User: A tyrosine on an exposed strand marks this site on the NAD(P)-dependent oxidoreductase of Streptococcus uberis.

The target is: MKLLILGGNGFLGQELIQSAIKKDYDVTYLSRHSGNGAIFSHPKVTYLKGDIFHALSCDKEQTYDCVIDCVGTIHPKYLQSLNVDATKEAIILSQNLSIKHFVYISANSGFSSYLRSKEKAERMVKEKASSYLIVKPGLLFGPKRPMSLLLMFFFKNDPTITYLSISH

The starting 64-residue minibinder is: MSVEIISKGDNKAILFYNEDGEKKSIPIKVKELSKKGDKLKLEIYADSIEMVTIIVIEFIKLMV

Folding the sequences together gives this model.
């Protein structure tokens, strides 16, 4: 199985890469910068430099069974661009590469404008992808979970940081 | 991998999967579940990062 992971250098992206290589899957991840952890050096993990708004340089001869879209933010300033517009570009990329299956990481918890942005993205996936999995994470807590790193919520000036949903 | 619907009104189901030769199960909340040939339409809630990775990795096997 060959996976394309968008936002693969984030917390969820790293966890998905780790789980995929345990299943002996081939993984390509798209990010502006390569990852530094041991999982990014694995022989079955391939780095693709870029971002979702400039991904049209992908080799058309490359085939993927599934795309996993982990791109998103909780920054109020970037909700439209990184949660809505980025999802539109991910769908266009999947169509250009003839990828049949689209996985979207949405949310079930967070402040209202964030949830509305994720719902807009969900509607685009449901309307445009013929085969999809939408996963809606709730509130995530624990010492080894992204929520234990709540300080990322305070990275207010970095639009490239990808968050899972936070809610009370 | 199999999914057993517990309560349709409450969107409750159990995901059964194999890990390291052992049968395992997790409770999941399923808003949408349909399969027509190789096409899937799935909408699933998750309460942890571990559940997200299990759901994604186990359900993408149905897509291929």
């Amino acid at each position: 199985m060959k996976l394309l992971i968008l936002g693969g250098n984030g917390f969820l992206g790293q966890e998905l890469i780790q789980s995929a290589i345990k299943k002996d899957y081939d993984v390509t991840y798209l990010s502006r910068h390569s990852g530094n952890g041991a999982i990014f050096s694995h022989p079955k993990v391939t780095y693709l430099k870029g971002d979702i708004f400039h991904a049209l340089s992908c080799d058309k001869e490359q085939t993927y069974d599934c795309v996993i879209d982990c791109v998103g933010t909780i920054h109020p300033k970037y909700l439209q661009s990184l949660n809505v517009d980025a999802t539109k570009e991910a769908i266009i990329l999947s169509q250009n590469l003839s990828i049949k299956h689209f996985v979207y990481i949405s949310a079930n918890s967070g402040f209202s404008s964030y949830l509305r942005s994720k719902e807009k993205a969900e509607r685009m996936v449901k309307e445009k992808a013929s085969s999809y999995l939408i996963v809606k994470p709730g509130l995530l807590f624990g010492p080894k979970r992204p929520m234990s790193l709540l300080l990322m919520f305070f990275f207010k000036n970095d639009p490239t940081i990808t968050y899972l949903s936070i809610s009370h | 991998m199999s999914v057993e619907i517990i309560s349709k009104g409450d969107n409750k189901a159990i995901l059964f999967y194999n890990e390291d030769g052992e049968k395992k199960s997790i409770p999941i909340k399923v808003k949408e579940l349909s399969k027509k040939g190789d096409k899937l339409k799935l909408e699933i809630y998750a309460d942890s990062i571990e559940m997200v990775t299990i759901i994604v990795i186990e359900f993408i096997k149905l897509m291929v």

How do they fit together?

Reply: Every structure and binding effect here is computed, not measured. The binder's fifth strand, from Leu40 to Ala46, pairs with the target backbone at that tyrosine, Tyr132, and at Ile134, Lys136 and Gly138. The binder's helix covers a neighboring hydrophobic surface that includes target Leu12, Leu16 and Leu133.

User: Binder Ile44 touches target Leu133, and binder Ile49 touches target Leu12 and Glu15. Label the I44Y, I49Q design as a predicted gain, loss, or neutral for binding.

Reply: A large loss. Tyr44 keeps the strand pairing and Gln49 hydrogen-bonds to the backbone of target Phe11, but the binder shifts. The bulky ring may crowd the strand, though either replacement could be responsible. The starting sequence remains the working design.

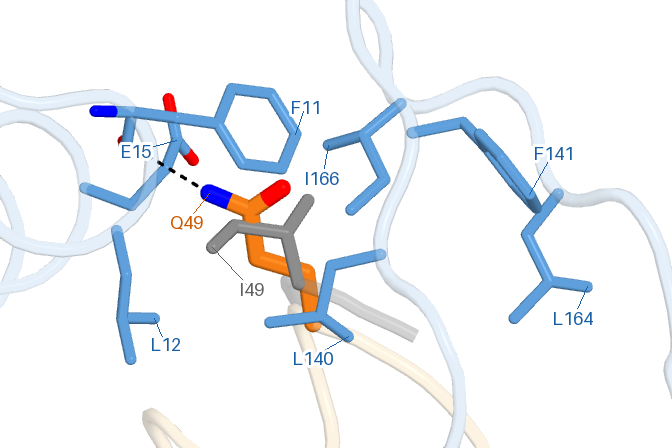
I49Q near target Phe11, Leu12 and Glu15, with the old side chain gray, the new one orange and target residues blue. These views use one predicted model apiece and draw its polar contacts as dashes; the discussion ignores those that don't recur across predictions.

User: Binder Lys41 rests against target Tyr132. Does K41N weaken the interaction?

Reply: Yes, it is predicted to weaken it greatly. Asn41 hydrogen-bonds to the backbone of Tyr132, while binder Leu40 and Glu32 lose their bonds to that residue. The short amide may compete with the strand pairing. Lys41 stays.

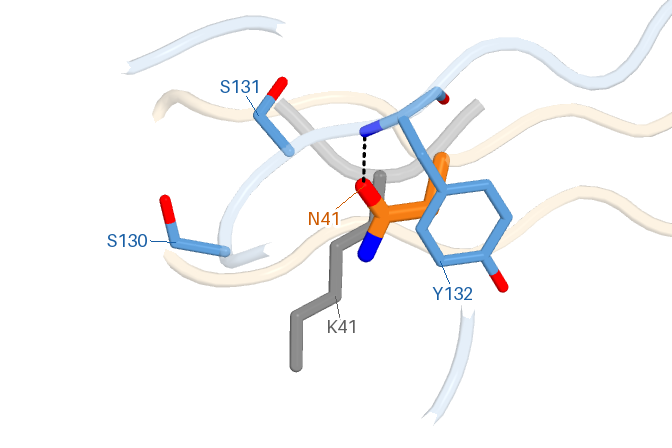
K41N beside target Ser130, Ser131 and Tyr132.

User: Binder Tyr45 lies against target Asn108 and Lys136, and binder Ile55 against target Leu133. Do Y45Q and I55W give better affinity than the working design has?

Reply: No, poorer predicted affinity. Gln45 keeps the same partners, but Trp55 leaves Leu133 and only grazes target Val135. A poorly fitting indole or the missing ring at 45 could explain it. Neither is kept.

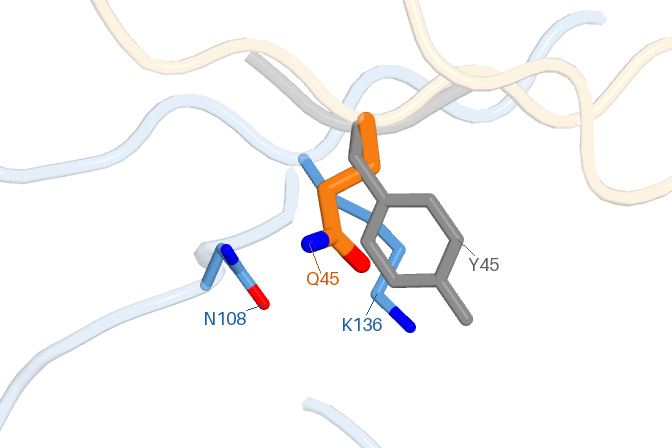
Y45Q near target Asn108 and Lys136, with the old binder overlaid on the new pose.

User: Y45F changes that same tyrosine, and I49K replaces the isoleucine on target Leu12 and Glu15. Is the pair a gain, a loss, or neutral?

Reply: A predicted gain, and both enter the working design. Phe45 still meets target Asn108 and Lys136, suggesting the hydroxyl is dispensable. Lys49 lies against target Phe11, where its long chain may pack while leaving the charge exposed. Their contributions cannot be separated.

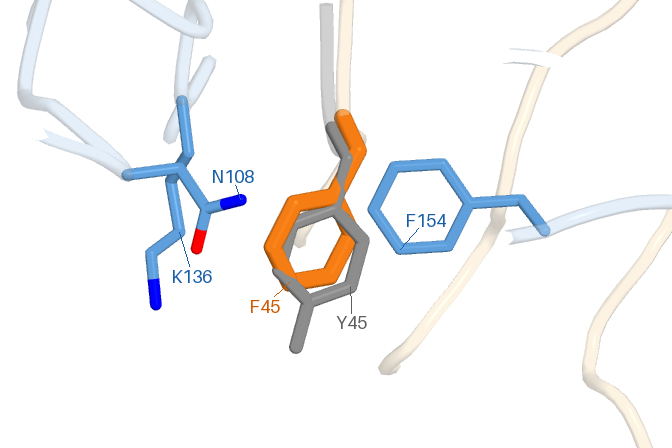
Y45F near target Asn108, Lys136 and Phe154, with the old binder overlaid on the new pose.

User: Binder Phe59 only brushes target Leu133. Does F59V weaken the interaction?

Reply: No, the modelled interaction tightens, and Val59 is carried forward. It settles against Leu133 as the binder shifts, bringing binder Ile57 onto target Leu16 and giving up contacts near the target's C-terminus. The smaller side chain probably lets the helix seat better.

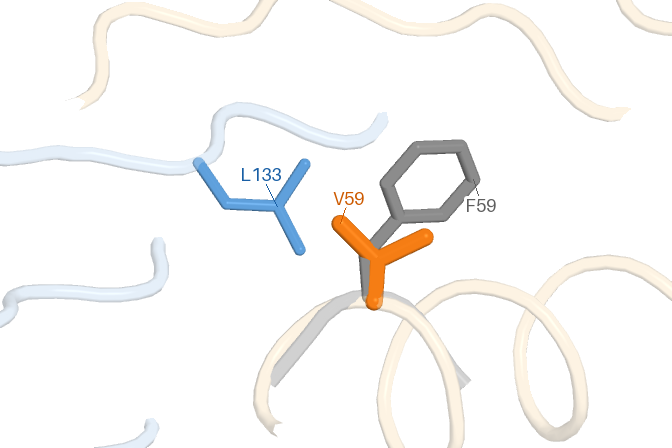
F59V beside target Leu133.

User: Binder Leu42 contacts target Leu133, and binder Ile60 contacts target Met1, Leu3 and Cys66. Do L42M and I60F improve affinity over the working design?

Reply: No, predicted affinity is about equal, so neither is adopted. Met42 keeps its backbone bonds but loses Leu133, while Phe60 adds target Tyr25 and Asp65. The effects may cancel, or both may be small.

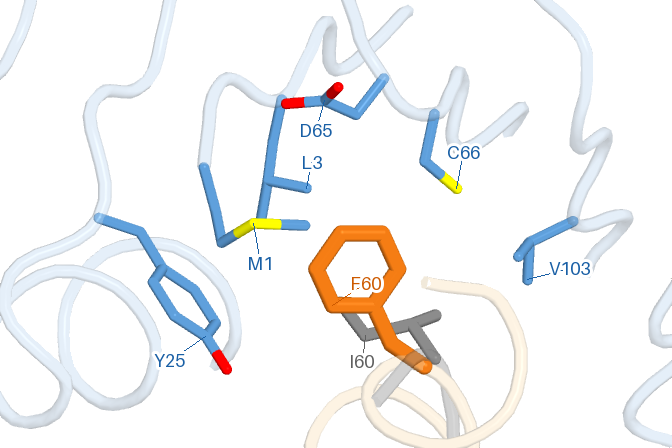
I60F among target Met1, Leu3, Tyr25, Asp65 and Cys66.

User: Binder Lys41 leans on target Tyr132, and binder Thr53 skims target Leu12, Glu15, Leu16 and Ser19. How would you label K41M with T53P: gain, loss, or neutral?

Reply: A predicted loss, and both are dropped. Met41 still touches Tyr132 and Pro53 makes only faint contact, so the contacts explain little. Proline lacks a backbone amide hydrogen and may disturb the binder's helix.

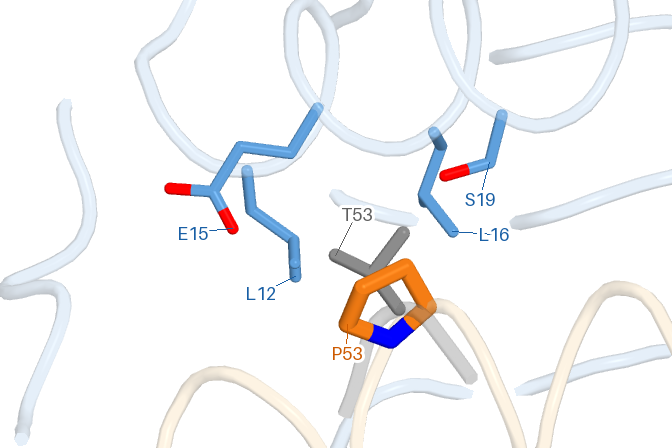
T53P facing target Leu12, Glu15, Leu16 and Ser19.

User: Binder Ser48, in the loop before the helix, hardly reaches target Leu140. Does S48V weaken the interaction?

Reply: Yes, the predicted weakening is large, so Ser48 stays. Val48 only grazes target Gly138, the binder moves, and its Asn18 loses a hydrogen bond to target Lys23. A branched hydrophobic residue may suit this turn poorly.

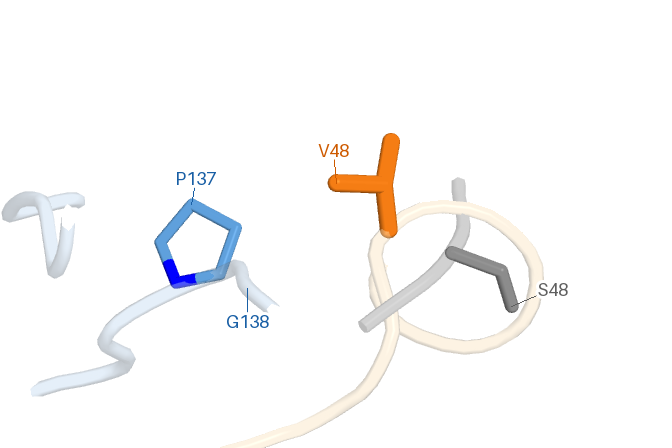
S48V near target Pro137 and Gly138, with the old binder overlaid on the new pose.

User: Binder Ile44 sits on target Leu133, while loop residue Asp47 lightly touches target Leu139 and Leu140. Do I44R and D47L give better affinity?

Reply: No, far poorer predicted affinity, and both are discarded. No reliable bound arrangement emerges, so there are no new contacts to interpret. Burying a charge at 44 or removing a polar loop residue could each be costly.

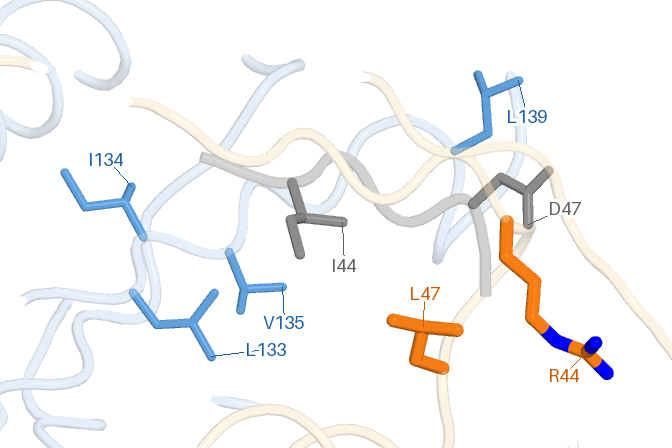
I44R and D47L overlaid on the earlier design's pose, near target Leu133, Ile134, Val135 and Leu139.

User: Binder Lys49 touches target Phe11, and binder Met63 touches target His101, Tyr132 and Leu133. Label K49V with M63N as gain, loss, or neutral.

Reply: A predicted loss, leaving the working design unchanged. In a shifted pose, Val49 adds target Glu15 and Leu140, while Asn63 hydrogen-bonds to His101 but gives up Tyr132 and Leu133. Losing methionine's hydrophobic reach is a plausible cause, though it is not isolated.

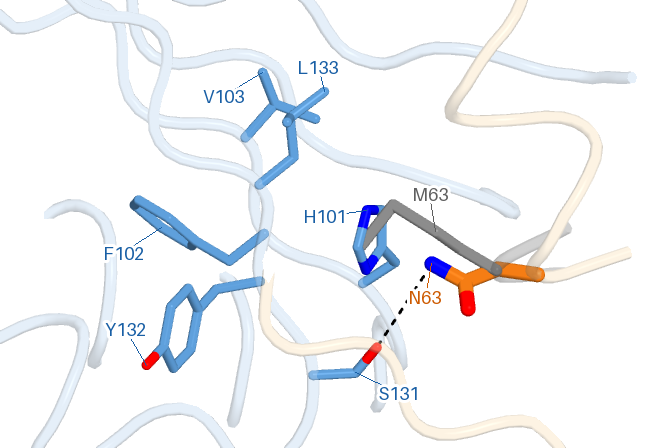
M63N near target His101, Val103, Tyr132 and Leu133.

User: Binder Ile57 lies along target Leu16, Ser19, Ala20 and Lys23. Does I57R weaken the interaction?

Reply: No, the computed interaction is essentially unaffected. Arg57 forms hydrogen bonds with target Ser19 and Tyr25, but loses Leu16 and Ala20 and brings positive charge near Lys23. These changes seem to balance, and Ile57 stays.

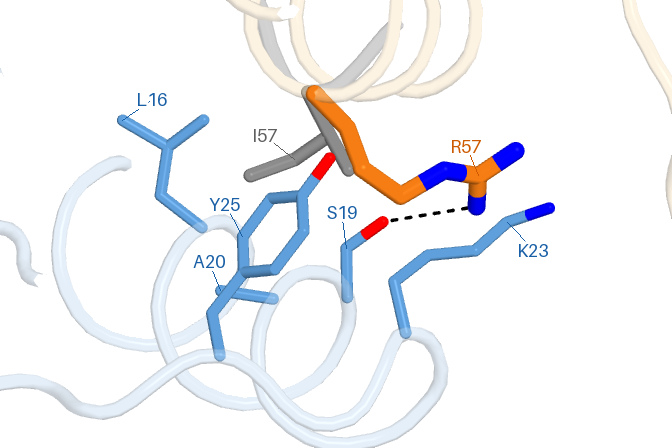
I57R beside target Leu16, Ser19, Ala20, Lys23 and Tyr25.

User: Binder Leu40 makes backbone bonds with target Ser131 and Tyr132, and binder Ala46 with target Lys136 and Gly138. Do L40V and A46T give better affinity than the working design has?

Reply: No, poorer predicted affinity, so neither is kept. Those bonds survive and Thr46 adds target Pro137, but the binder shifts and its Lys49 leaves target Phe11. Extra bulk at 46 may displace the nearby helix, although Val40 could contribute.

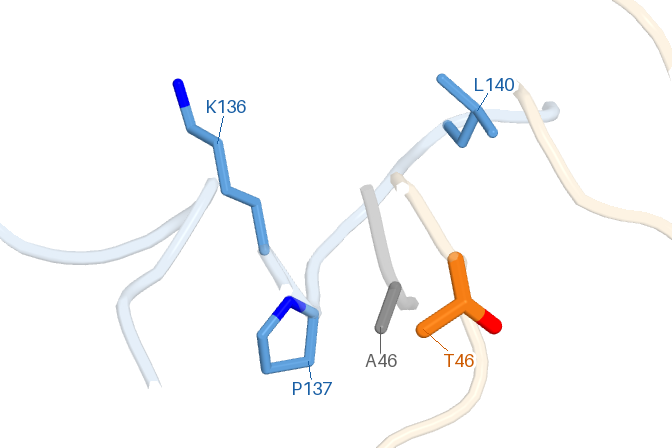
A46T near target Lys136, Pro137 and Leu140, with the old binder overlaid on the new pose.

User: S48F replaces the binder serine that skims target Leu140. Gain, loss, or neutral?

Reply: A predicted loss, so serine remains. Phe48 reaches target Phe11, but binder Lys49 loses that contact as the pose changes. Since valine also fares poorly, this loop position probably prefers something small and polar.

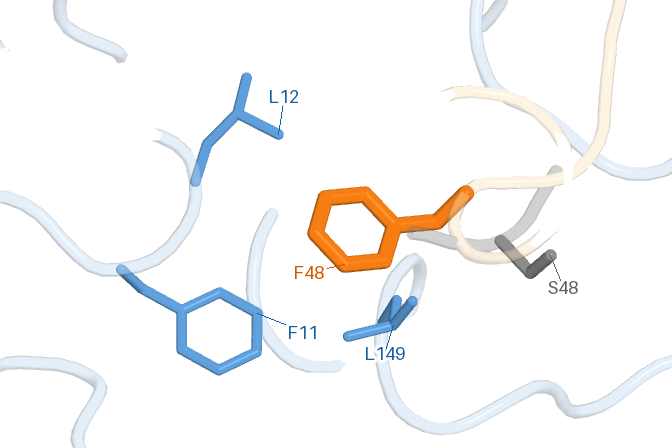
S48F near target Phe11, Leu12 and Leu149, with the old binder overlaid on the new pose.

User: Binder Ile44 contacts target Leu133, and binder Thr53 only skirts the target helix around Glu15 and Leu16. Do I44A and T53I weaken the interaction?

Reply: No, it is predicted to tighten, and both join the working design. Ala44 gives up Leu133 but keeps its backbone bonds. Ile53 rests on Glu15 and Leu16, and binder Lys49 also reaches Glu15. Fuller packing between the helices may be the benefit, but neither replacement can take sole credit.

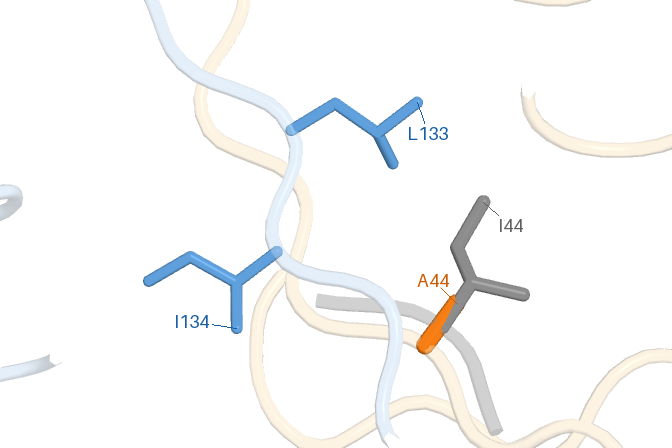
I44A beside target Leu133 and Ile134.

User: Binder loop residue Asp38 brushes target His101 and Ser131, and binder Lys61 sits near the like charge of target Lys23. Do D38N and K61E improve affinity?

Reply: No, predicted affinity is far poorer, and both are dropped. The binder cannot be placed with confidence. Glutamate might be expected to relieve the repulsion, so the earlier contacts do not explain this result.

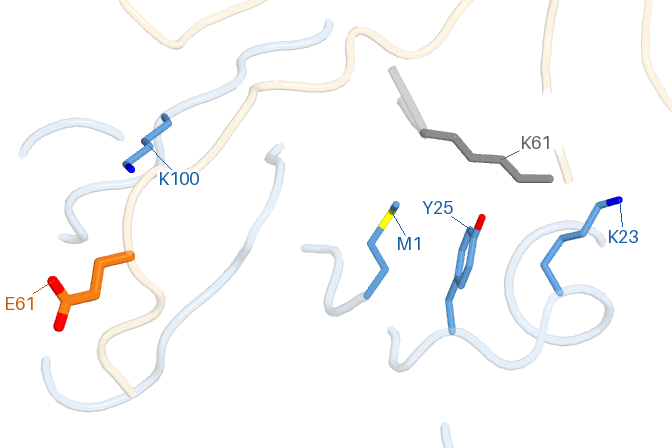
K61E overlaid on the earlier design's pose, near target Met1, Lys23, Tyr25 and Lys100.

User: Binder Leu40 bonds to target Ser131 and Tyr132, and binder Ile57 touches target Leu16, Ser19, Ala20 and Lys23. Label L40I with I57R as gain, loss, or neutral.

Reply: Neutral in the prediction, so the working design stands. Ile40 preserves the backbone bonds. Arg57 again exchanges Leu16 and Ala20 for hydrogen bonds to target Ser19 and Tyr25, apparently an even trade.

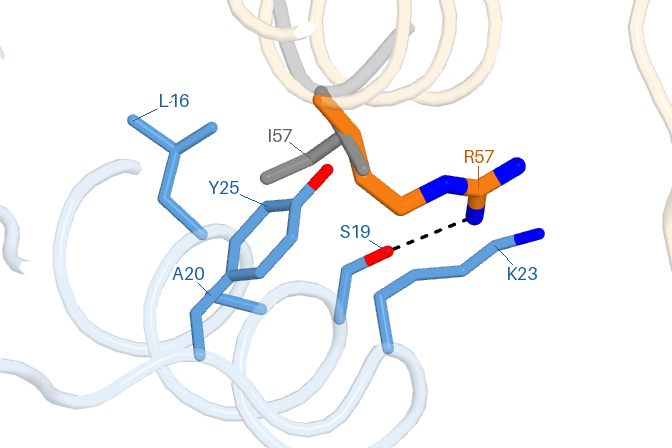
I57R among target Leu16, Ser19, Ala20, Lys23 and Tyr25.

User: Which design is best overall?

Reply: The one carrying I44A, Y45F, I49K, T53I and F59V. It is predicted to bind far better than the start, with a confidently modelled interface.

Its sequence is: MSVEIISKGDNKAILFYNEDGEKKSIPIKVKELSKKGDKLKLEAFADSKEMVIIIVIEVIKLMV

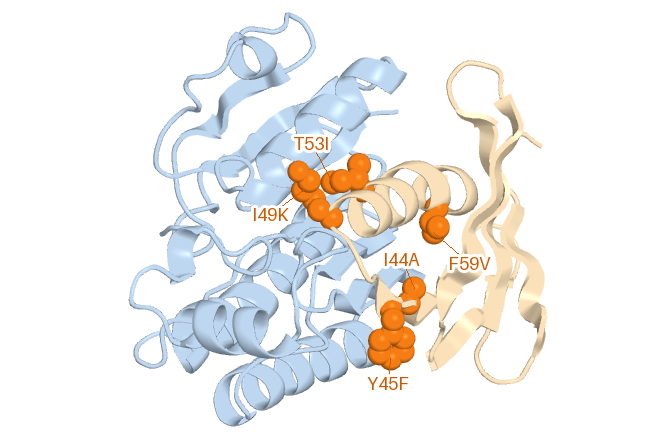
The whole final complex, with the target pale blue, the binder pale orange and side chains that differ from the start as orange spheres.

User: What does this target want from a binder?

Reply: The predictions favor a paired strand beside a closely seated hydrophobic helix. Binder positions 40, 42, 44 and 46 supply the backbone bonds, with alanine sufficient at 44 and 46. Between them, Lys41 lies on target Tyr132, Glu43 forms salt bridges with target Lys126 and Lys136, and an aromatic ring at 45 covers target Asn108 and Lys136.

On the binder's helix, they favor aliphatic side chains at 52, 53, 56 and 57 against the target surface around Leu12 and Leu16, with a compact valine at 59 and methionine at 63 against target Leu133. Lysine suits 49, arginine is tolerated at 57, and serine is preferred at 48 in the loop.

They argue most directly against asparagine at 41 and valine or phenylalanine at 48. Paired replacements also cast doubt on large side chains at 44 and 55, proline at 53 and a short polar residue at 63. An added hydrogen bond or contact seems worth little if it disturbs the strand pairing or unseats the helix.